Reshaping a minibinder against a haloarchaeal CoA pyrophosphatase

The target, CoA pyrophosphatase from a Halobacteriales archaeon: MDTEKISRAVPKGLGVKGNSRAAVVVPLILGEKKEEILFTKRTDWLDEHPGQMSFPGGRYEQKDKILKRTAIREAGEEIGIQAHEIEFIGQLNECETITKYTITPFVARIPDREYDRNEEEVAEIVRYPIEALIAGDCFEWKEHTNGKETILLPYFYIEEDTIWGATARILVQLLEITTEWKY

The starting design, a 69-residue minibinder: MSEKEKIKKSIEFLEKLKDKENIEFYMEVFAEEFGVDLSDVLSGSFSSTLEEVKENARQFIKVLKSKLQ

A model of the two together, with the target as the first chain:
């Protein structure tokens, strides 16, 4: 991966008035022979899609002051990562969810270690090699209609997991910027 | 992890940062985490040059180190 391209990028904000704000850490484990990305799978009792592949993160709270602090706080709560372990590289474009959240994705380097999931929020911590995600047979654009328009949404199928929704839209941005990925 | 251990790791992390924005951001994060008033550390505005930010970080690190004793 060429992560310097993220530090040089000028991310686009959505500026959607009235949307609730959220932030995620797009967590990269970058070693000499290892380039991995970390995801969480949500538990069944949350009000979002149970078992959904997500990046660590959550809803903005006023005590955070800024979204980058939201990302740190939520990642710490979900996977036991410390603030001094999250090295921010840059930001990707914001994306809007069906639930009227605007998600700000911050790309960060994190240590290659075992993390301690919060079992009340996170069913599983999952790590995938970037190389496996850019392989030509795990990705597709799927048509979706909401009764008025048809749009294409990205899906990644890797092992027994499906990455979709905002997580997949953020992952597409990461891969397009940092790799030679061709979909 | 103990508070002293967190302080030591935070100092090491801050010392490795190369860019102005991250240095400024993490000084604020760690100041809040460890109960440091940045106005007691900084002699002027958070001004714009990398060298001024690095000097502020050195002063902040001295305060963090004093908490280890």
């Amino acid at each position: 991966m060429d992560t310097e391209k993220i530090s040089r990028a000028v991310p686009k904000g959505l500026g959607v008035k009235g949307n609730s704000r959220a932030a995620v850490v797009v967590p990269l484990i970058l070693g000499e022979k290892k380039e991995e990305i970390l995801f969480t799978k949500r538990t069944d009792w949350l009000d979002e899609h149970p078992g959904q592949m997500s990046f660590p993160g959550g809803r903005y709270e006023q005590k955070d002051k800024i979204l980058k602090r939201t990302a740190i706080r939520e990642a710490g709560e979900e996977i036991g990562i410390q603030a001094h372990e999250i090295e921010f590289i840059g930001q990707l474009n914001e994306c809007e969810t069906i639930t009227k959240y605007t998600i700000t994705p911050f790309v960060a380097r994190i240590p290659d270690r075992e993390y301690d999931r919060n079992e009340e929020e996170v069913a599983e911590i999952v790590r995938y090699p970037i190389e496996a995600l850019i392989a030509g047979d795990c990705f597709e654009w799927k048509e979706h209609t909401n009764g008025k328009e048809t749009i294409l949404l990205p899906y990644f199928y890797i092992e027994e997991d499906t990455i979709w929704g905002a997580t997949a839209r953020i992952l597409v941005q990461l891969l397009e910027i940092t790799t030679e990925w061709k979909y | 992890m103990s508070e002293k251990e967190k302080i030591k790791k935070s100092i090491e992390f801050l010392e490795k940062l190369k860019d102005k924005e991250n240095i400024e951001f993490y000084m604020e994060v760690f100041a809040e985490e460890f109960g440091v008033d940045l106005s007691d550390v900084l002699s002027g505005s958070f001004s714009s040059t990398l060298e001024e930010v690095k000097e502020n970080a050195r002063q902040f690190i001295k305060v963090l180190k004093s908490k280890l004793q």

The site spans helical target residues K68, R69, I72 and A83 to E85, strand residues E87 and F88, and loop residues K65, I66, Q82 and I86. The binder's first helix faces H84, while its second runs past F88, I72 and R69. Each candidate is built on the best design so far and compared with it, and every swap names a binder residue. All structures and binding effects here, however believable, are computed rather than measured.

1. What does K9A do in the first helix? Result: predicted affinity is higher. Alanine keeps the contact that lysine made with target H84, and binder M1 now meets that histidine too. A small side chain that favors helices may let the surfaces settle together more easily. K9A carries forward.

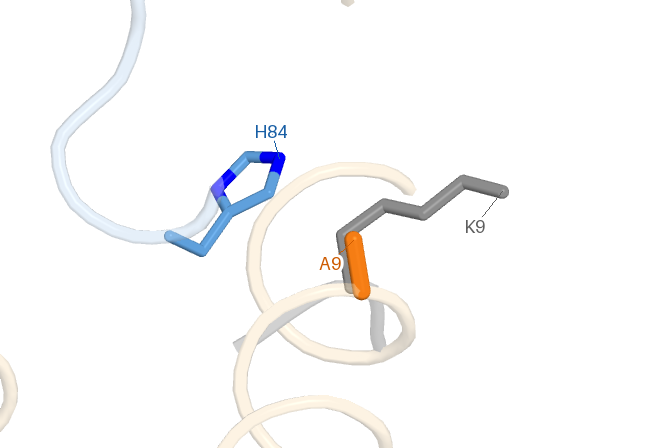
K9A beside target H84, with the old side chain in gray, the new one in orange and the target's residues in blue. In every panel, a dashed line is a polar contact in that particular model; the description keeps to bonds found in a majority of the models.

2. How does A9L + F13E + F25W + Y26V fare? Result: it ranks far lower, with no reliable bound structure. All four positions touched the target, including F13 along H84, I86 and E87. Putting glutamate near target E87 could bring repulsion, and valine cannot make Y26's hydrogen bond to the target's I86 backbone, but no single swap can be blamed.

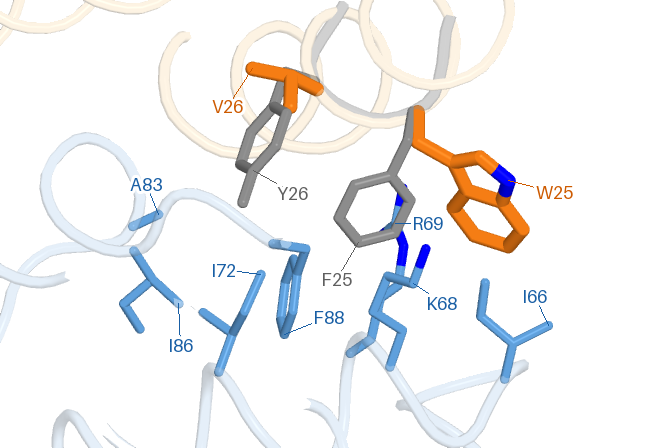
F25W and Y26V laid onto the earlier pose, near target R69, I72, I86 and F88.

3. What about K6N + S10R + F25A + F30Y? Result: this set is expected to hurt badly, and its placement is uncertain. K6 and S10 only skimmed the target, whereas F25 lay against I66, K68, R69, I72 and F88, and F30 against A83 and H84. Losing the F25 ring is a plausible cause, though it is not isolated here.

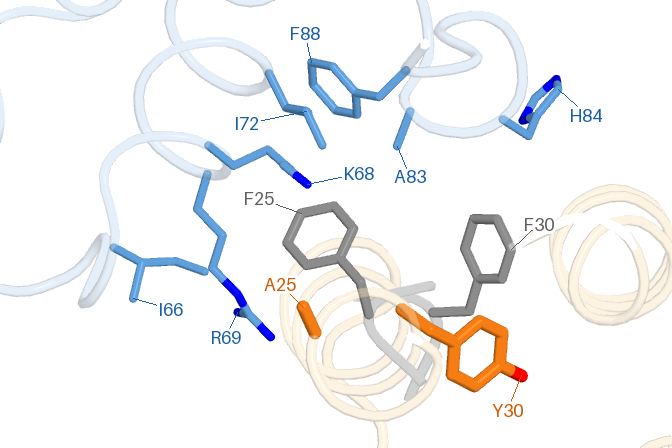
F25A and F30Y laid onto the earlier pose, near target R69, I72, A83, H84 and F88.

4. Does S10I + E28Y change things? Result: it comes out behind in the prediction. Isoleucine rests against target H84, which serine only brushed, but binder M1 loses its contact there. Tyrosine grazes target R69 as glutamate did, without the complementary charge. Either change could outweigh the added contact.

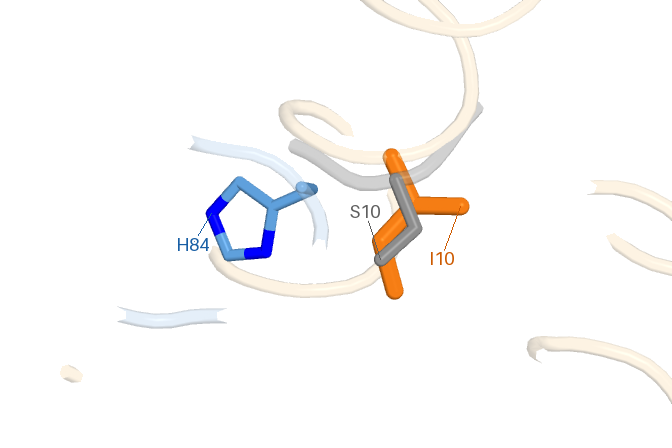
S10I next to target H84.

5. What happens with Y26H in the second helix? Result: predicted affinity is much lower, and the binder has no dependable position. Tyrosine leaned on target F88 and hydrogen-bonded to the I86 backbone. The shorter histidine may be less suited to doing both jobs.

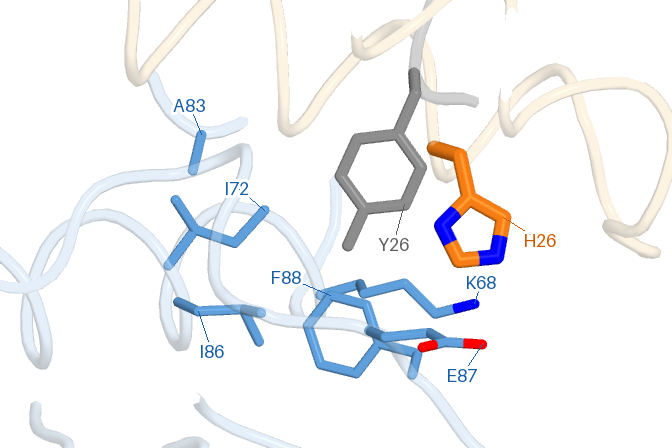
Y26H laid onto the earlier pose, near target I86, E87 and F88.

6. And F25W by itself? Result: the candidate ranks far lower, without a trustworthy pose. Phenylalanine sat among target I66, K68, R69, I72 and F88, where nonpolar side chains and the carbon stems of charged ones can cradle a ring. Tryptophan's double ring is probably too bulky for that space.

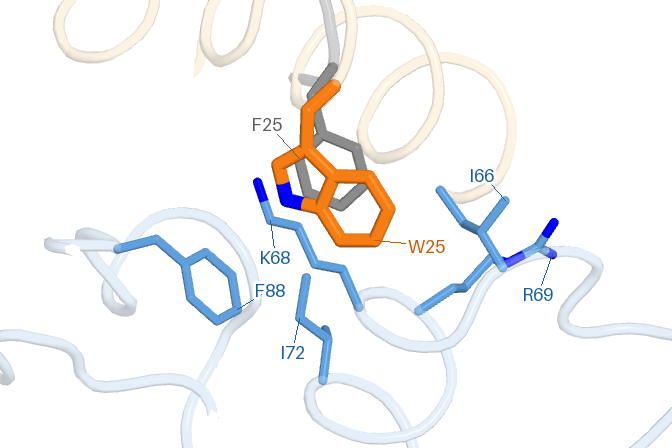
F25W among target I66, K68, R69, I72 and F88.

7. Where does A9F land? Result: far behind in the prediction, with the binding arrangement unresolved. Alanine sat against target H84. Since the original lysine also fit there, the difficulty may be the ring's rigid width more than its length.

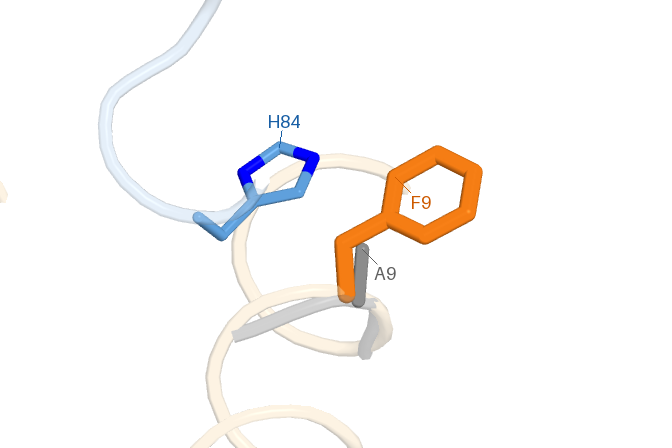
A9F laid onto the earlier pose beside target H84.

8. What comes of A9T + F30Y? Result: the pair is expected to hurt considerably, and no convincing complex emerges. Both positions touched target H84, with F30 also reaching A83. Threonine's branch suits helices poorly, and tyrosine's hydroxyl may lack a partner, but the two effects cannot be separated.

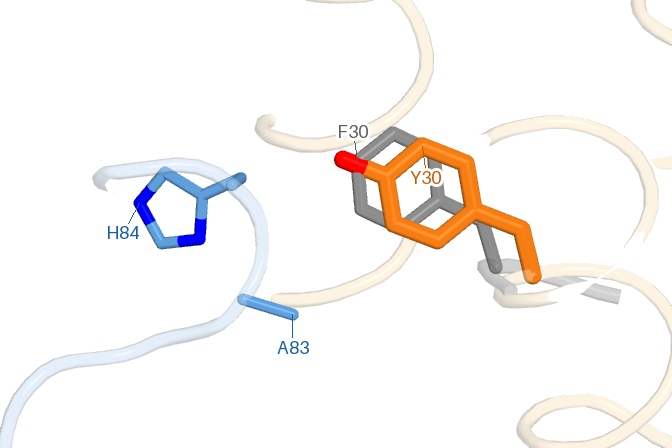
F30Y beside target A83 and H84.

9. How about K16R + S43G? Result: this candidate ranks higher. Arginine just reaches target H84, where lysine had no lasting contact, and binder L17 now rests against target E87. Loop position 43 stays off the target. The extra contacts may explain the gain, though neither swap earns the credit alone. Both carry forward.

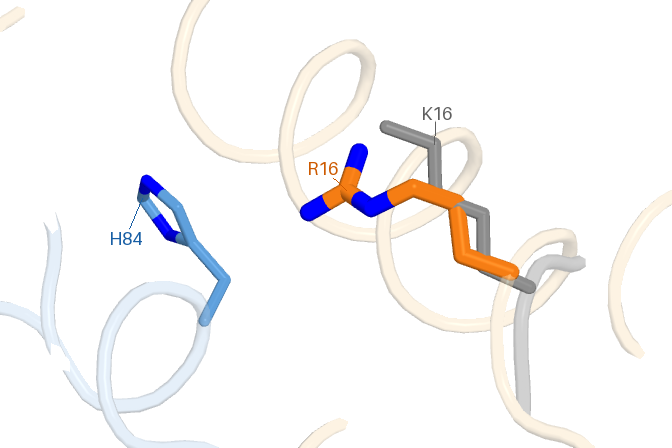
K16R near target H84.

10. What does Y26H do on this updated design? Result: predicted affinity is lower. This time histidine is modelled making both the hydrogen bond to target I86's backbone and the contact with F88. The contacts therefore don't explain the drop, although tyrosine's larger ring may fit better.

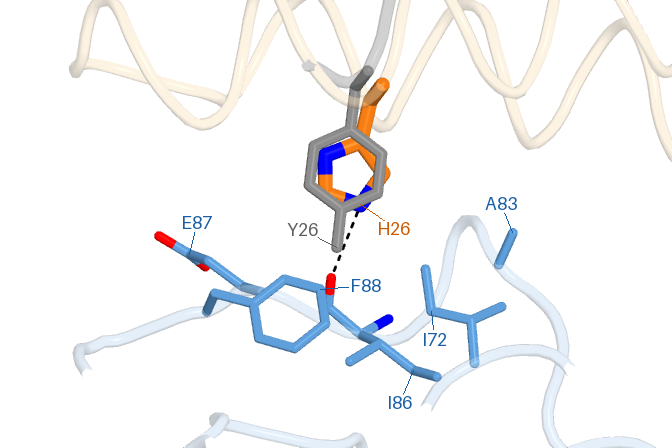
Y26H beside target I86, E87 and F88.

11. How does F13L + V29D + T49N + K54R compare? Result: it falls far behind in the prediction, lacking a credible pose. T49 and K54 had no regular target contact. Leucine removes the ring lying along target H84, I86 and E87, while aspartate puts a charge where valine grazed R69 and A83. Either could be costly.

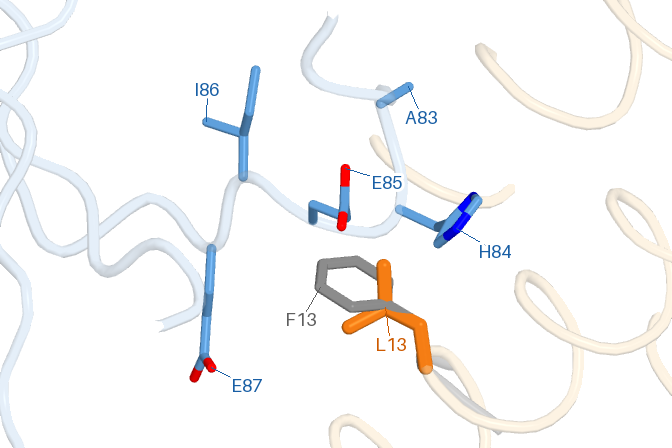
F13L laid onto the earlier pose, near target H84, I86 and E87.

12. What follows from E12A + E32D? Result: predicted affinity is far lower, and the binder's position is in doubt. E32 formed a salt bridge with target R69, while E12 had no stable contact. Aspartate keeps the charge with less reach, and alanine removes a charge from the first helix. The contacts don't reveal which matters.

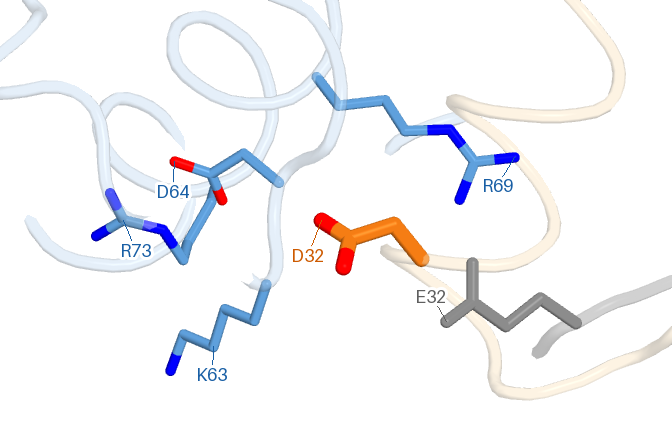
E32D laid onto the earlier pose, near target D64, R69 and R73.

13. What is the effect of L17R + E32Y? Result: the swaps are expected to hurt severely, leaving no well-defined complex. Arginine replaces the leucine against target E87, and tyrosine cannot form the salt bridge to R69. Losing that charge pair is a reasonable suspect, but the loop swap could contribute too.

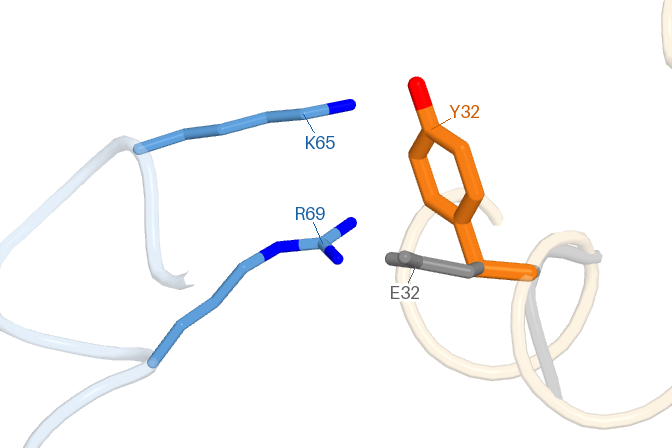
E32Y laid onto the earlier pose, near target K65 and R69.

14. And F25Y, which adds just a hydroxyl? Result: it ranks much lower, with no secure placement on the target. The pocket around target I72 and F88 may have neither room nor a hydrogen-bond partner for that group. As with tryptophan, a larger, more polar ring seems a poor fit.

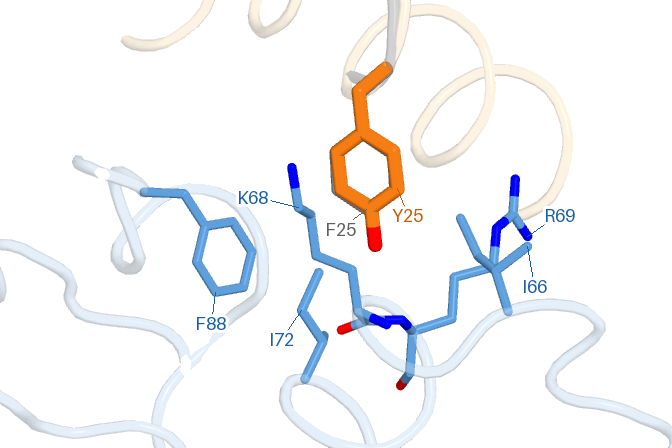
F25Y laid onto the earlier pose, among target I66, K68, R69, I72 and F88.

15. What do we get from D19S + E32D + R58K + K65E? Result: the candidate comes out ahead in the prediction. D32 keeps the salt bridge to target R69, so aspartate can reach after all, and E32D alone does not account for candidate 12. Binder positions 19, 58 and 65 have no persistent target contact before or after, leaving the gain unexplained by contacts. All four swaps carry forward.

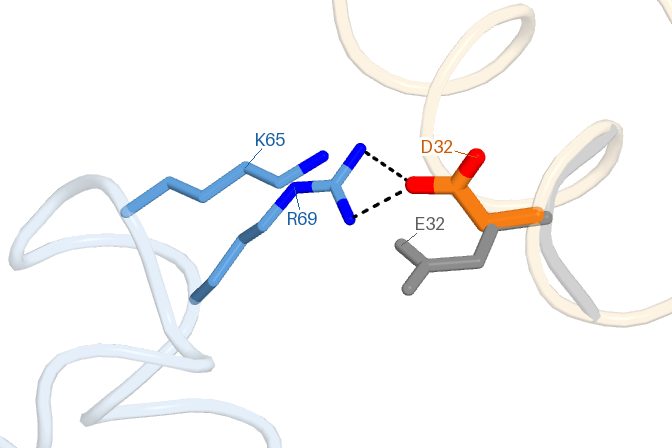
E32D near target K65 and R69.

16. How does F25L + S48K do? Result: predicted affinity is lower. Leucine still touches target K68, R69 and F88 but loses I66 and I72. Binder Y26 picks up I72, while binder E28 loses a backbone hydrogen bond with R69. Position 48 stays clear of the target, so an underfilled pocket is the likelier cause, though the swaps are not separated.

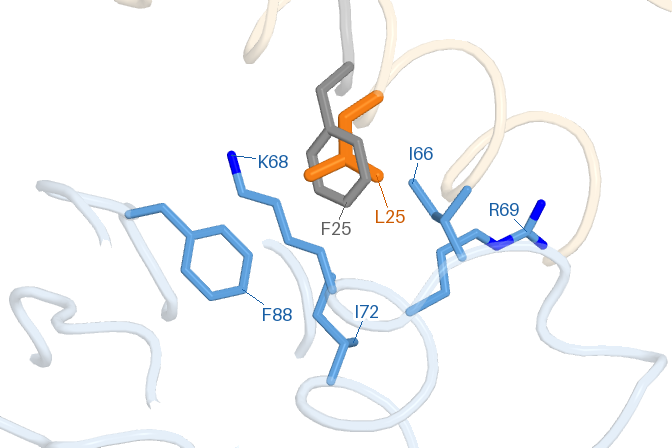
F25L among target I66, K68, R69, I72 and F88.

17. What about F13L + N22S + D32E + K54R? Result: it ranks far lower, and the pose is unreliable. Glutamate at 32 paired with target R69 in earlier designs, making it a weaker suspect. Serine may be too short for N22's hydrogen bond to the target's F88 backbone. F13L and K54R also appeared in candidate 11, and of those two positions only 13 touched the target.

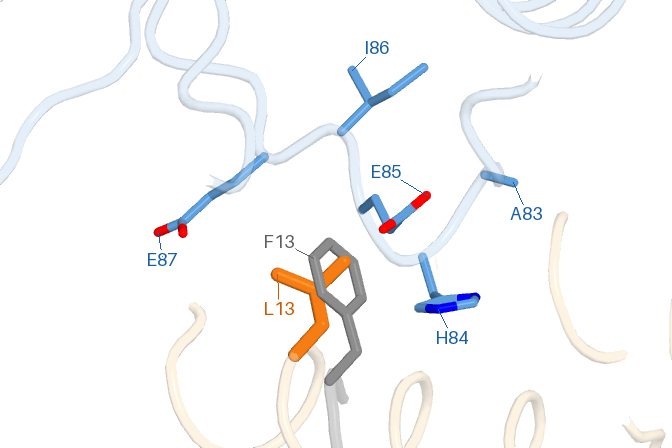
F13L beside target H84, I86 and E87.

The overall best is candidate 15, which carries K9A + K16R + D19S + E32D + S43G + R58K + K65E. It ranks far higher than the starting design, and its interface is predicted with confidence.

Its sequence: MSEKEKIKASIEFLERLKSKENIEFYMEVFADEFGVDLSDVLGGSFSSTLEEVKENAKQFIKVLESKLQ

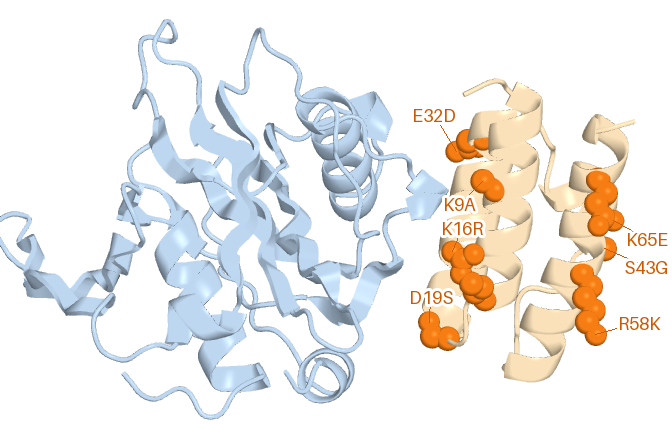
The whole final complex, with the target in pale blue, the binder in pale orange and side chains that differ from the start as orange spheres.

So what does this target want? The predictions favor phenylalanine at binder position 25, filling the pocket of target I66, K68, R69, I72 and F88. Tryptophan and tyrosine each rank far lower there, and leucine covers less of it. At 26 they favor tyrosine over histidine, lying against target F88 and bonding to the I86 backbone, with binder N22 bonding to the F88 backbone nearby.

Around target H84, they favor a small alanine at binder position 9 over lysine or a bulky ring. Binder F13 and F30 supply aromatic surface there, M1 adds contact, and L17 covers target E87. Keeping N22, F13, F30 and L17 looks prudent, though each was only ever replaced alongside other swaps.

At target R69, the favored designs offer an acidic residue at binder position 32, either aspartate or glutamate, and the best also has a backbone hydrogen bond involving binder E28. Overall, the predictions favor keeping these rings and polar partners, while avoiding extra bulk at 9 and 25 or a shorter ring at 26.